# Substitutions in a minibinder directed at a DUF4880 domain-containing protein

The target was a DUF4880 domain-containing protein from Micromonosporaceae.

Target sequence: MTWPRRAPARDEVDAWFAAVLAGTASRDEADRWAAQWFTGDADRLVHDEHVWWALGLLYGVDLPADRTGTFLHDDEQVREWLAEFRARCAASPMGDG

Starting minibinder sequence: SELIKELVENIKKVLYQQGMAPKNVSKEELSKGIKKILSEILKNWGIELSEEEIEEIEREAAQ

Modelled complex:
């Protein structure tokens, strides 16, 4: 999908975090998926504050810490992000815009 | 240049990750955050830029 027509669902965001941690999706793939909502006016499609918060973490999940290719955010950090996302969603079951 | 564009995007990604998107913080907080992030990137990557290049990056990252 080169241009999003809607915000991602919470379960789709969760699945991307899980895929990165499981190694079934690369960090570059997750970053490029999230980037869709940071291009043009696509941010206007995202009304769920917790989805927006999480997209902002996946956008840049592939950032390097330095020139050696080591990631700025290790798997422990990504795991903590997923746990926080799930906690936010559990505290707000209908998504708040 | 492509390097400047890459640095601007990387700074914006870090800002979003820290909850410091332009509409979420004061102009002063945004400027301070951008300067800190850029300084850390340049140090960690071993890159030196001119004052003009630094000012361009800071201006573009604040948009």
């Amino acid at each position: 999908m080169t241009w999003p027509r809607r915000a991602p669902a919470r379960d789709e965001v969760d699945a991307w975090f899980a895929a990165v941690l499981a190694g079934t999706a690369s960090r570059d793939e997750a970053d490029r998926w999230a980037a869709q909502w940071f291009t043009g006016d696509a941010d206007r499609l995202v009304h769920d504050e917790h989805v927006w918060w999480a997209l902002g973490l996946l956008y840049g999940v592939d950032l390097p810490a330095d020139r050696t290719g080591t990631f700025l955010h290790d798997d422990e950090q990504v795991r903590e992000w997923l746990a926080e996302f799930r906690a936010r969603c559990a505290a707000s079951p209908m998504g708040d815009g | 240049s492509e390097l400047i564009k890459e640095l601007v995007e990387n700074i914006k990604k870090v800002l979003y990750q820290q909850g410091m998107a332009p509409k979420n913080v004061s102009k002063e907080e945004l400027s301070k955050g951008i300067k800190k992030i850029l300084s850390e990137i340049l140090k960690n990557w071993g890159i030196e830029l001119s004052e003009e290049e630094i000012e361009e990056i800071e201006r573009e990252a604040a948009q």

All structures and effects described here were computational predictions, and none was confirmed by experiment.

1. The Pro22Glu mutant was predicted to bind the target less tightly than the parent sequence, meaning the best design at the time, here the starting one. Position 22 lay in a binder loop, where neither proline nor glutamate kept a steady contact with the target. Elsewhere, binder Lys13 lost its salt bridge to target Asp62, and binder Gln17 no longer rested against target His73. Proline restricts the backbone, so its removal may have disturbed the placement of neighbouring helix 1. Pro22 was retained.

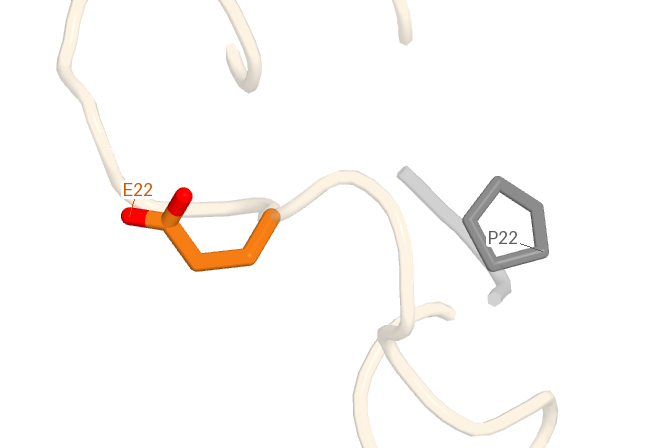
Pro22Glu, with the old binder laid onto the new pose, the old side chain gray and the new one orange; target residues, blue in close-ups, are here too distant to be drawn. Throughout, dashed lines are the polar contacts of just the one model drawn; the description keeps to bonds found in a majority of the models.

2. Glu9Tyr + Lys13Asn + Lys23Leu, applied to the parent sequence, yielded a far looser predicted binder. In the parent, Glu9 of helix 1 was hydrogen-bonded to target Tyr59, while loop residue Lys23 only grazed target Asp43. Binder Lys13 formed salt bridges with target Asp31 and Asp62 and lay against target Tyr59, Gly60 and Leu63. The mutant could not be placed on the target with confidence and was discarded. A short, neutral asparagine cannot make those salt bridges, which offered a plausible cause, although the substitutions were not separated.

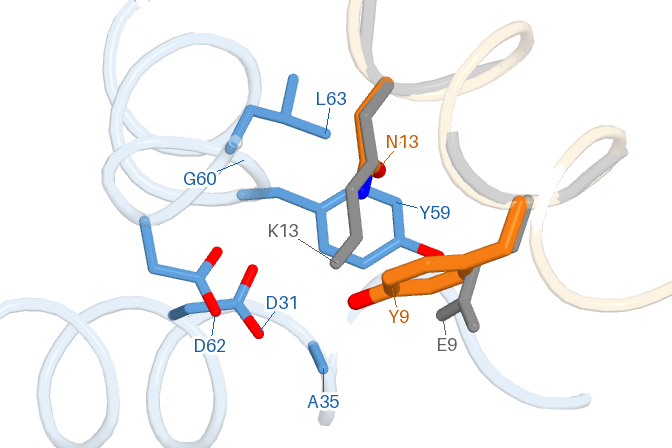
Lys13Asn and Glu9Tyr, laid onto the parent's pose, with target Asp31, Ala35, Tyr59, Gly60, Asp62 and Leu63.

3. In the case of Glu9Lys + Asn10Glu + Tyr16Lys, predicted binding suffered severely. Each substitution altered a contacting residue of helix 1: Glu9 had bonded to target Tyr59, Asn10 had touched target Leu63, and Tyr16 had lain against target Phe38 and Tyr59. No reliable arrangement of the complex emerged. Placing new charges beside these largely nonpolar side chains may have been costly, but no single substitution could be blamed, and none was kept.

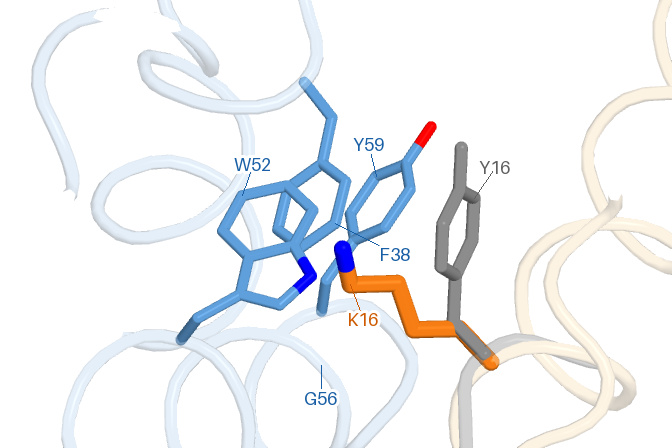
Tyr16Lys, laid onto the parent's pose, with target Phe38, Trp52, Gly56 and Tyr59.

4. According to the model, Lys13Glu probably impaired recognition of the target to a large degree. Lysine had offered a hydrocarbon stem to target Tyr59, Gly60 and Leu63, and a positive tip to target Asp31 and Asp62. Glutamate in the same place would set a negative charge near those aspartates. Repulsion was therefore a reasonable inference, although the mutant had no dependable binding geometry in which to examine it. The parent sequence stood.

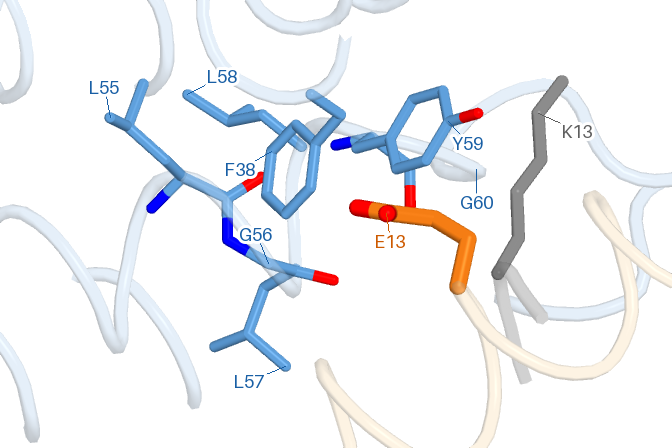
Lys13Glu, laid onto the parent's pose, with target Phe38 and the stretch from Leu55 to Gly60.

5. The Lys13His mutant was predicted to bind far less tightly than the parent sequence, and its position on the target was uncertain. Histidine is shorter and stiffer than lysine and mostly uncharged at neutral pH, so it would be a poor partner for target Asp31 and Asp62. The result suggested that losing the lysine was damaging even without charge reversal. Histidine was not adopted.

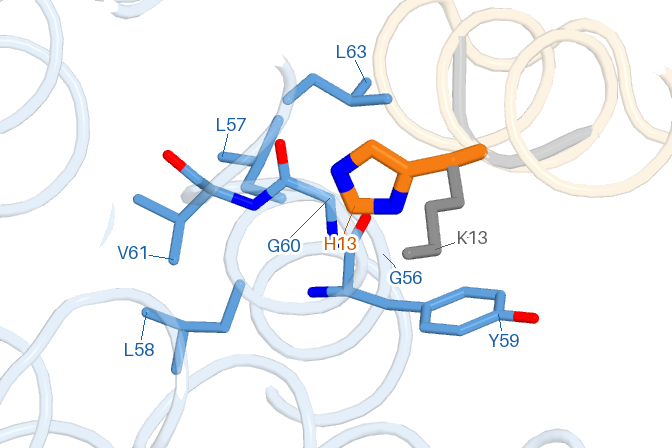
Lys13His, laid onto the parent's pose, with target Gly56 to Val61 and Leu63.

6. Lys13Gly, introduced into the parent sequence, gave a much looser binder in the prediction and was rejected. No trustworthy complex was obtained. Glycine has no side chain with which to reach the target aspartates or cover target Tyr59 and Leu63, and it also tends to destabilize helices. Because glycine adds neither bulk nor charge, the result implied that lysine contributed favourably and was more than merely tolerated.

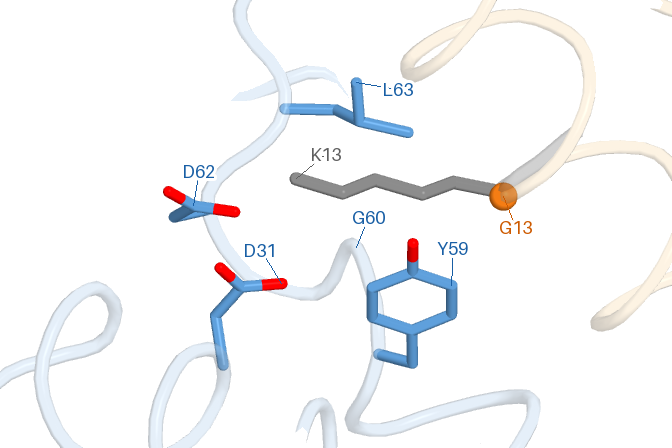
Lys13Gly, laid onto the parent's pose, with target Asp31, Tyr59, Gly60, Asp62 and Leu63.

7. With Gln17Thr, computed binding suffered greatly. Binder Gln17, one helical turn beyond Lys13, had formed hydrogen bonds to the target backbone at Leu57, Tyr59 and Gly60. It had also hydrogen-bonded to target His73 and nestled against that residue and Leu57. The mutant could not be positioned reliably. Threonine is short and branched, and it probably could not replace an amide that both donates and accepts hydrogen bonds at the end of a longer arm. Gln17 was retained.

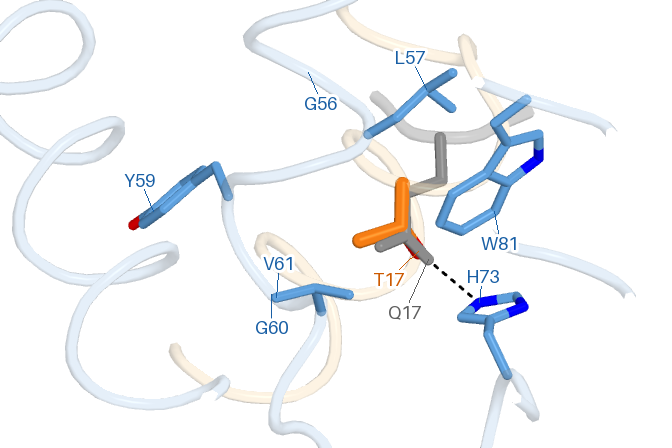
Gln17Thr, with target Gly56, Leu57, Tyr59, Gly60, Val61, His73 and Trp81.

8. According to the model, Val14Ile + Ser31Lys + Trp45Met probably enhanced recognition of the target by a wide margin. In helix 1, Val14 had scarcely reached target Leu63, whereas the larger isoleucine settled against it. In helix 2, Trp45 had contacted target Arg67, whereas the flexible methionine lay along Pro64, Asp66 and Arg67 of the same target loop. Binder position 31 made no lasting contact before or after, and binder Glu9 gained packing against target Tyr59. A closer fit to the loop was the likely explanation, although credit could not be assigned to any one substitution. This mutant became the parent sequence.

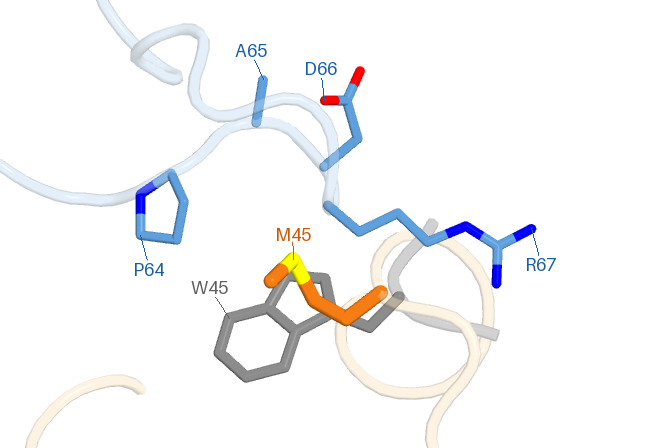
Trp45Met, with target Pro64, Ala65, Asp66 and Arg67.

9. The Met20Leu + Lys32Glu + Lys36Glu mutant was predicted to bind less tightly than the new parent sequence. Neither loop position 20 nor helix 2 positions 32 and 36 engaged the target steadily in either design. Nevertheless, binder Ala21 now touched target Trp52, and binder Lys23 met target Asp43 and hydrogen-bonded to its backbone. Meanwhile, binder Ile14 lost target Leu63, and binder Met45 lost target Pro64 and Asp66. The contacts gained by the binder loop apparently did not compensate for the lost packing, and the substitutions were dropped.

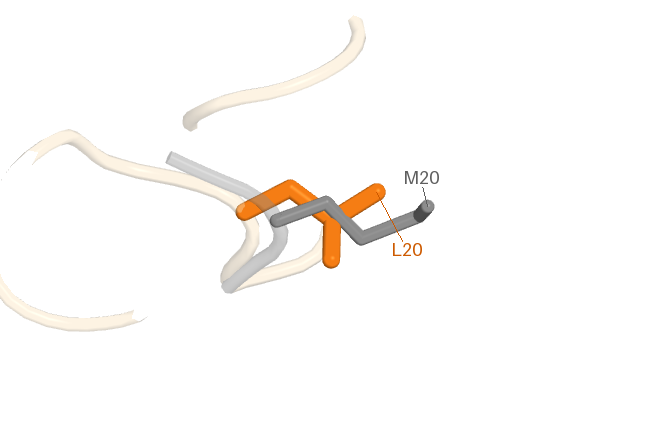
Met20Leu, with no target residue near enough to be drawn.

10. Val25Ile, applied to the parent sequence, yielded a far looser predicted binder. This binder loop position had no persistent contact with the target as either valine or isoleucine. The contacts did not explain why an added methylene group had so large an effect. Val25 was kept.

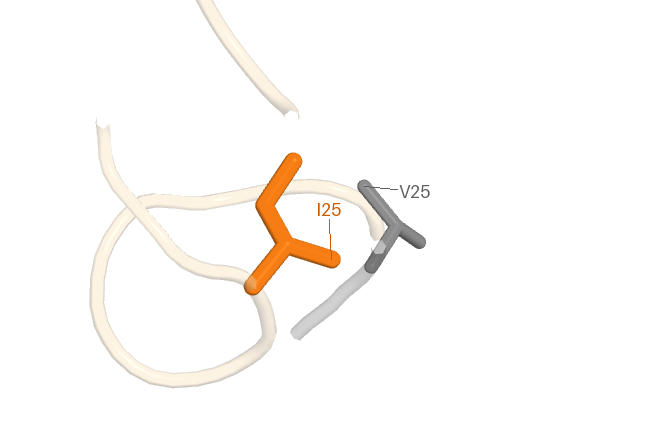
Val25Ile, with no target residue close enough to appear.

11. In the case of Glu58Ile, modelled binding suffered heavily. Position 58, in helix 3 of the binder, made no steady target contact with either side chain, yet the binder shifted on the target. Binder Glu9 lost its packing against target Tyr59 and a salt bridge that it had made to target Arg32 in the parent. Binder Lys13 also ceased to lie near the like charge of Arg32. The effect of replacing a charged residue with a hydrophobic one was presumably indirect, and the substitution was not carried forward.

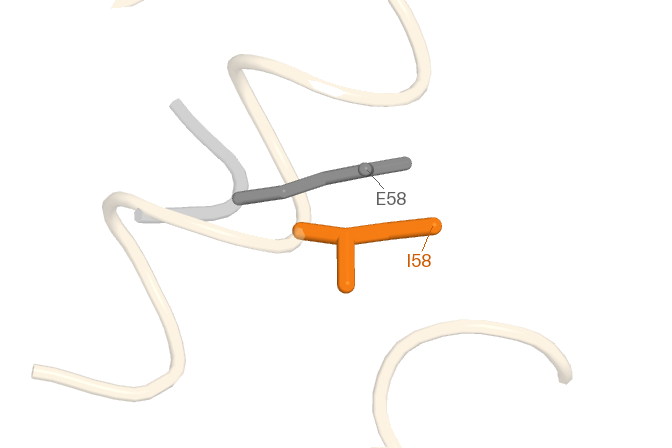
Glu58Ile, with no target residue within drawing distance.

12. According to the model, Lys13Arg probably caused a severe loss of recognition. The parent's lysine paired with target Asp31 and Asp62 and lay over target Tyr59, Gly60 and Leu63, close to the positive target Arg32. Arginine preserved the charge, but no well-defined complex resulted. Together with the glutamate, histidine and glycine mutants, this suggested that the site required the slender shape and compact tip of lysine as well as its charge. Lys13 remained.

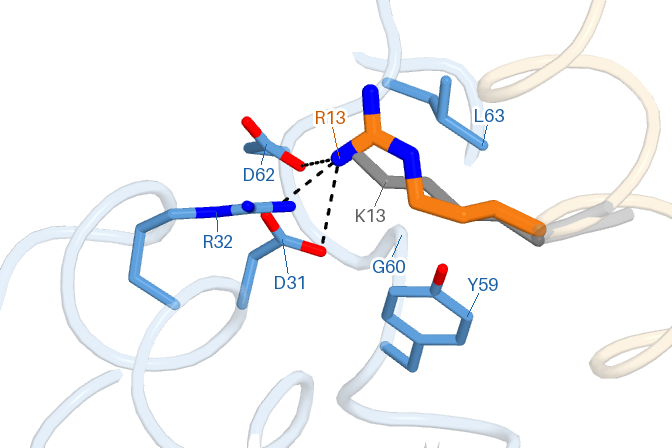
Lys13Arg, with target Asp31, Arg32, Tyr59, Gly60, Asp62 and Leu63.

13. The Tyr16Arg mutant was predicted to bind more tightly than the parent sequence. Tyrosine had contacted target Phe38 and Tyr59, whereas arginine kept only Phe38. Elsewhere, binder Ile14 gained target Leu72 and binder Asn44 gained target Asp66. Binder Glu9 lost its interactions with target Arg32 and Tyr59, and binder Lys13 lost its salt bridge to target Asp62. A guanidinium group can interact favourably with an aromatic ring, and this, together with the added packing, may have outweighed the losses. The mutant became the parent sequence.

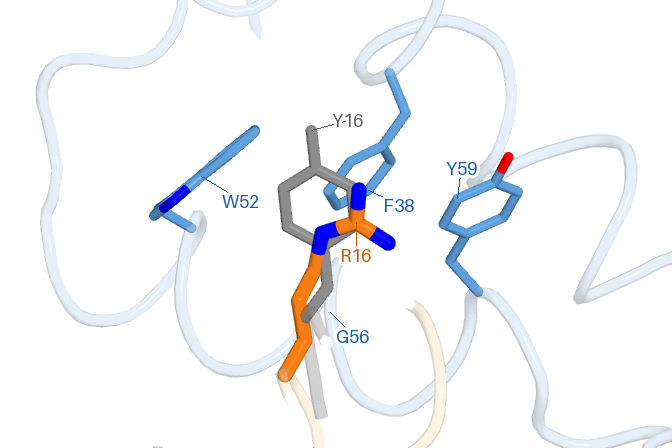
Tyr16Arg, with target Phe38, Trp52, Gly56 and Tyr59.

14. Ile14Leu, introduced into this parent, gave a looser binder in the prediction. Leucine still touched target Leu63 but no longer reached Leu72. Binder Gln17 lost its hydrogen bonds to the target backbone at Leu57 and Gly60, along with its packing against Leu57, and gained a backbone bond at Gly56. Binder Glu9 regained its salt bridge to target Arg32. Since leucine and isoleucine are isomers, the position of the branch appeared to matter, both for local fit and for seating Gln17. Ile14 was retained.

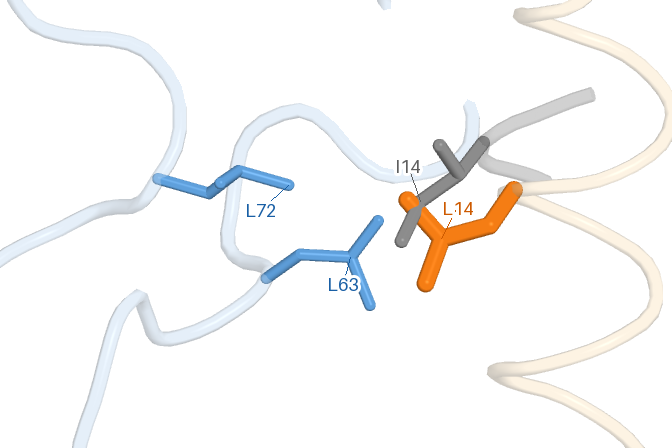
Ile14Leu, with target Leu63 and Leu72.

15. With Arg16Tyr + Gln17Gly + Met45Tyr, predicted binding deteriorated sharply, and the binder had no assured placement. The mutant restored the less favoured tyrosine beside target Phe38, removed the amide that had bonded to the target backbone and His73, and put a rigid ring where methionine had followed target Pro64, Asp66 and Arg67. Given the Gln17Thr result, loss of the glutamine was a likely contributor, but its share was not isolated. The parent sequence was unchanged.

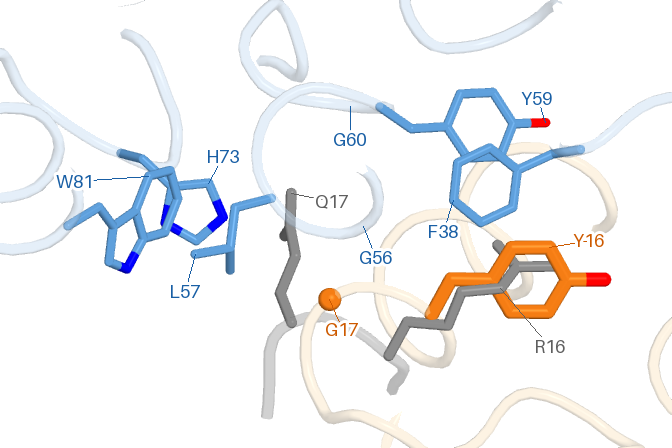
Gln17Gly and Arg16Tyr, with target Phe38, Gly56, Leu57, Tyr59, Gly60, His73 and Trp81.

16. According to the model, Arg16Met probably impaired recognition of the target. Methionine preserved the contact with target Phe38 and also reached target Trp52, so wider packing did not bring better predicted binding. Both neutral residues examined here, tyrosine and methionine, fared worse than arginine, which was consistent with a benefit from a guanidinium group beside Phe38. Lysine had appeared only alongside other substitutions, leaving the role of charge alone unresolved. Arg16 was kept.

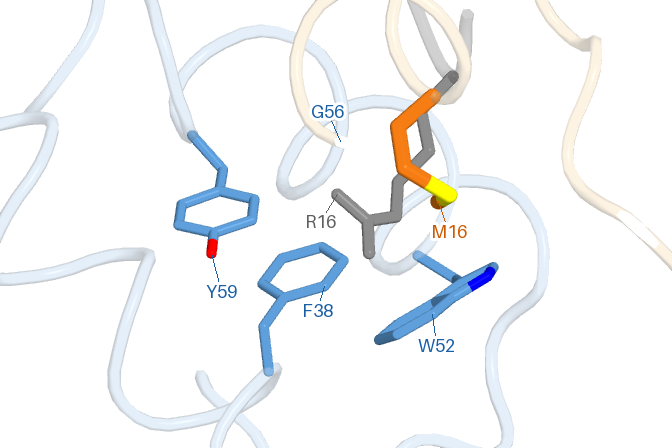
Arg16Met, with target Phe38, Trp52, Gly56 and Tyr59.

17. The Asn10Leu + Lys13Met + Gln17Asn mutant was predicted to bind far less tightly than the parent sequence, and no credible complex was found. Leucine changed the binder residue adjoining target Leu63. Methionine approximated the stem of lysine but lacked the charge for target Asp31, and asparagine shortened the reach of the amide toward the target backbone and His73. Either of the latter substitutions might have accounted for the loss, but their effects could not be distinguished. The mutant was discarded.

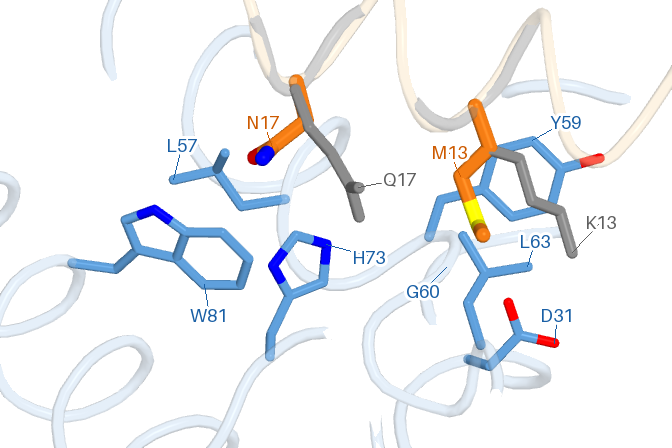
Gln17Asn and Lys13Met, laid onto the parent's pose, with target Asp31, Leu57, Tyr59, Gly60, Leu63, His73 and Trp81.

The best design overall was mutant 13, which carried Val14Ile + Tyr16Arg + Ser31Lys + Trp45Met. It was predicted to bind far better than the starting design, and its interface was modelled with confidence.

Final sequence: SELIKELVENIKKILRQQGMAPKNVSKEELKKGIKKILSEILKNMGIELSEEEIEEIEREAAQ

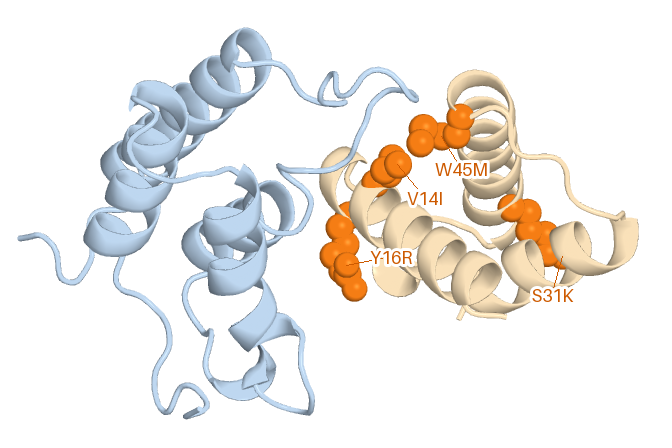
The whole final complex, with the target pale blue, the binder pale orange and the side chains that differ from the start shown as orange spheres.

The predictions favoured a binder anchored by Lys13 and Gln17 of helix 1. Lysine paired with target Asp31 while lying across target Tyr59, Gly60 and Leu63, and glutamine hydrogen-bonded to target His73 and to the target backbone at Leu57, Tyr59 and Gly60. Around these anchors, the preferred residues were isoleucine at position 14, against target Leu63 and Leu72, and arginine at position 16, against target Phe38, with binder Asn10 also touching Leu63. In helix 2, Asn44 met target Asp66 and a flexible Met45 followed target Pro64, Asp66 and Arg67, although the benefit of methionine was never tested alone.

The predictions disfavoured every replacement tried for binder Lys13 or Gln17, even the conservative Lys13Arg, as well as leucine at position 14 and tyrosine or methionine at position 16. They also favoured keeping binder Pro22, Val25 and Glu58, where the substitutions examined weakened computed binding despite the absence of steady contact with the target.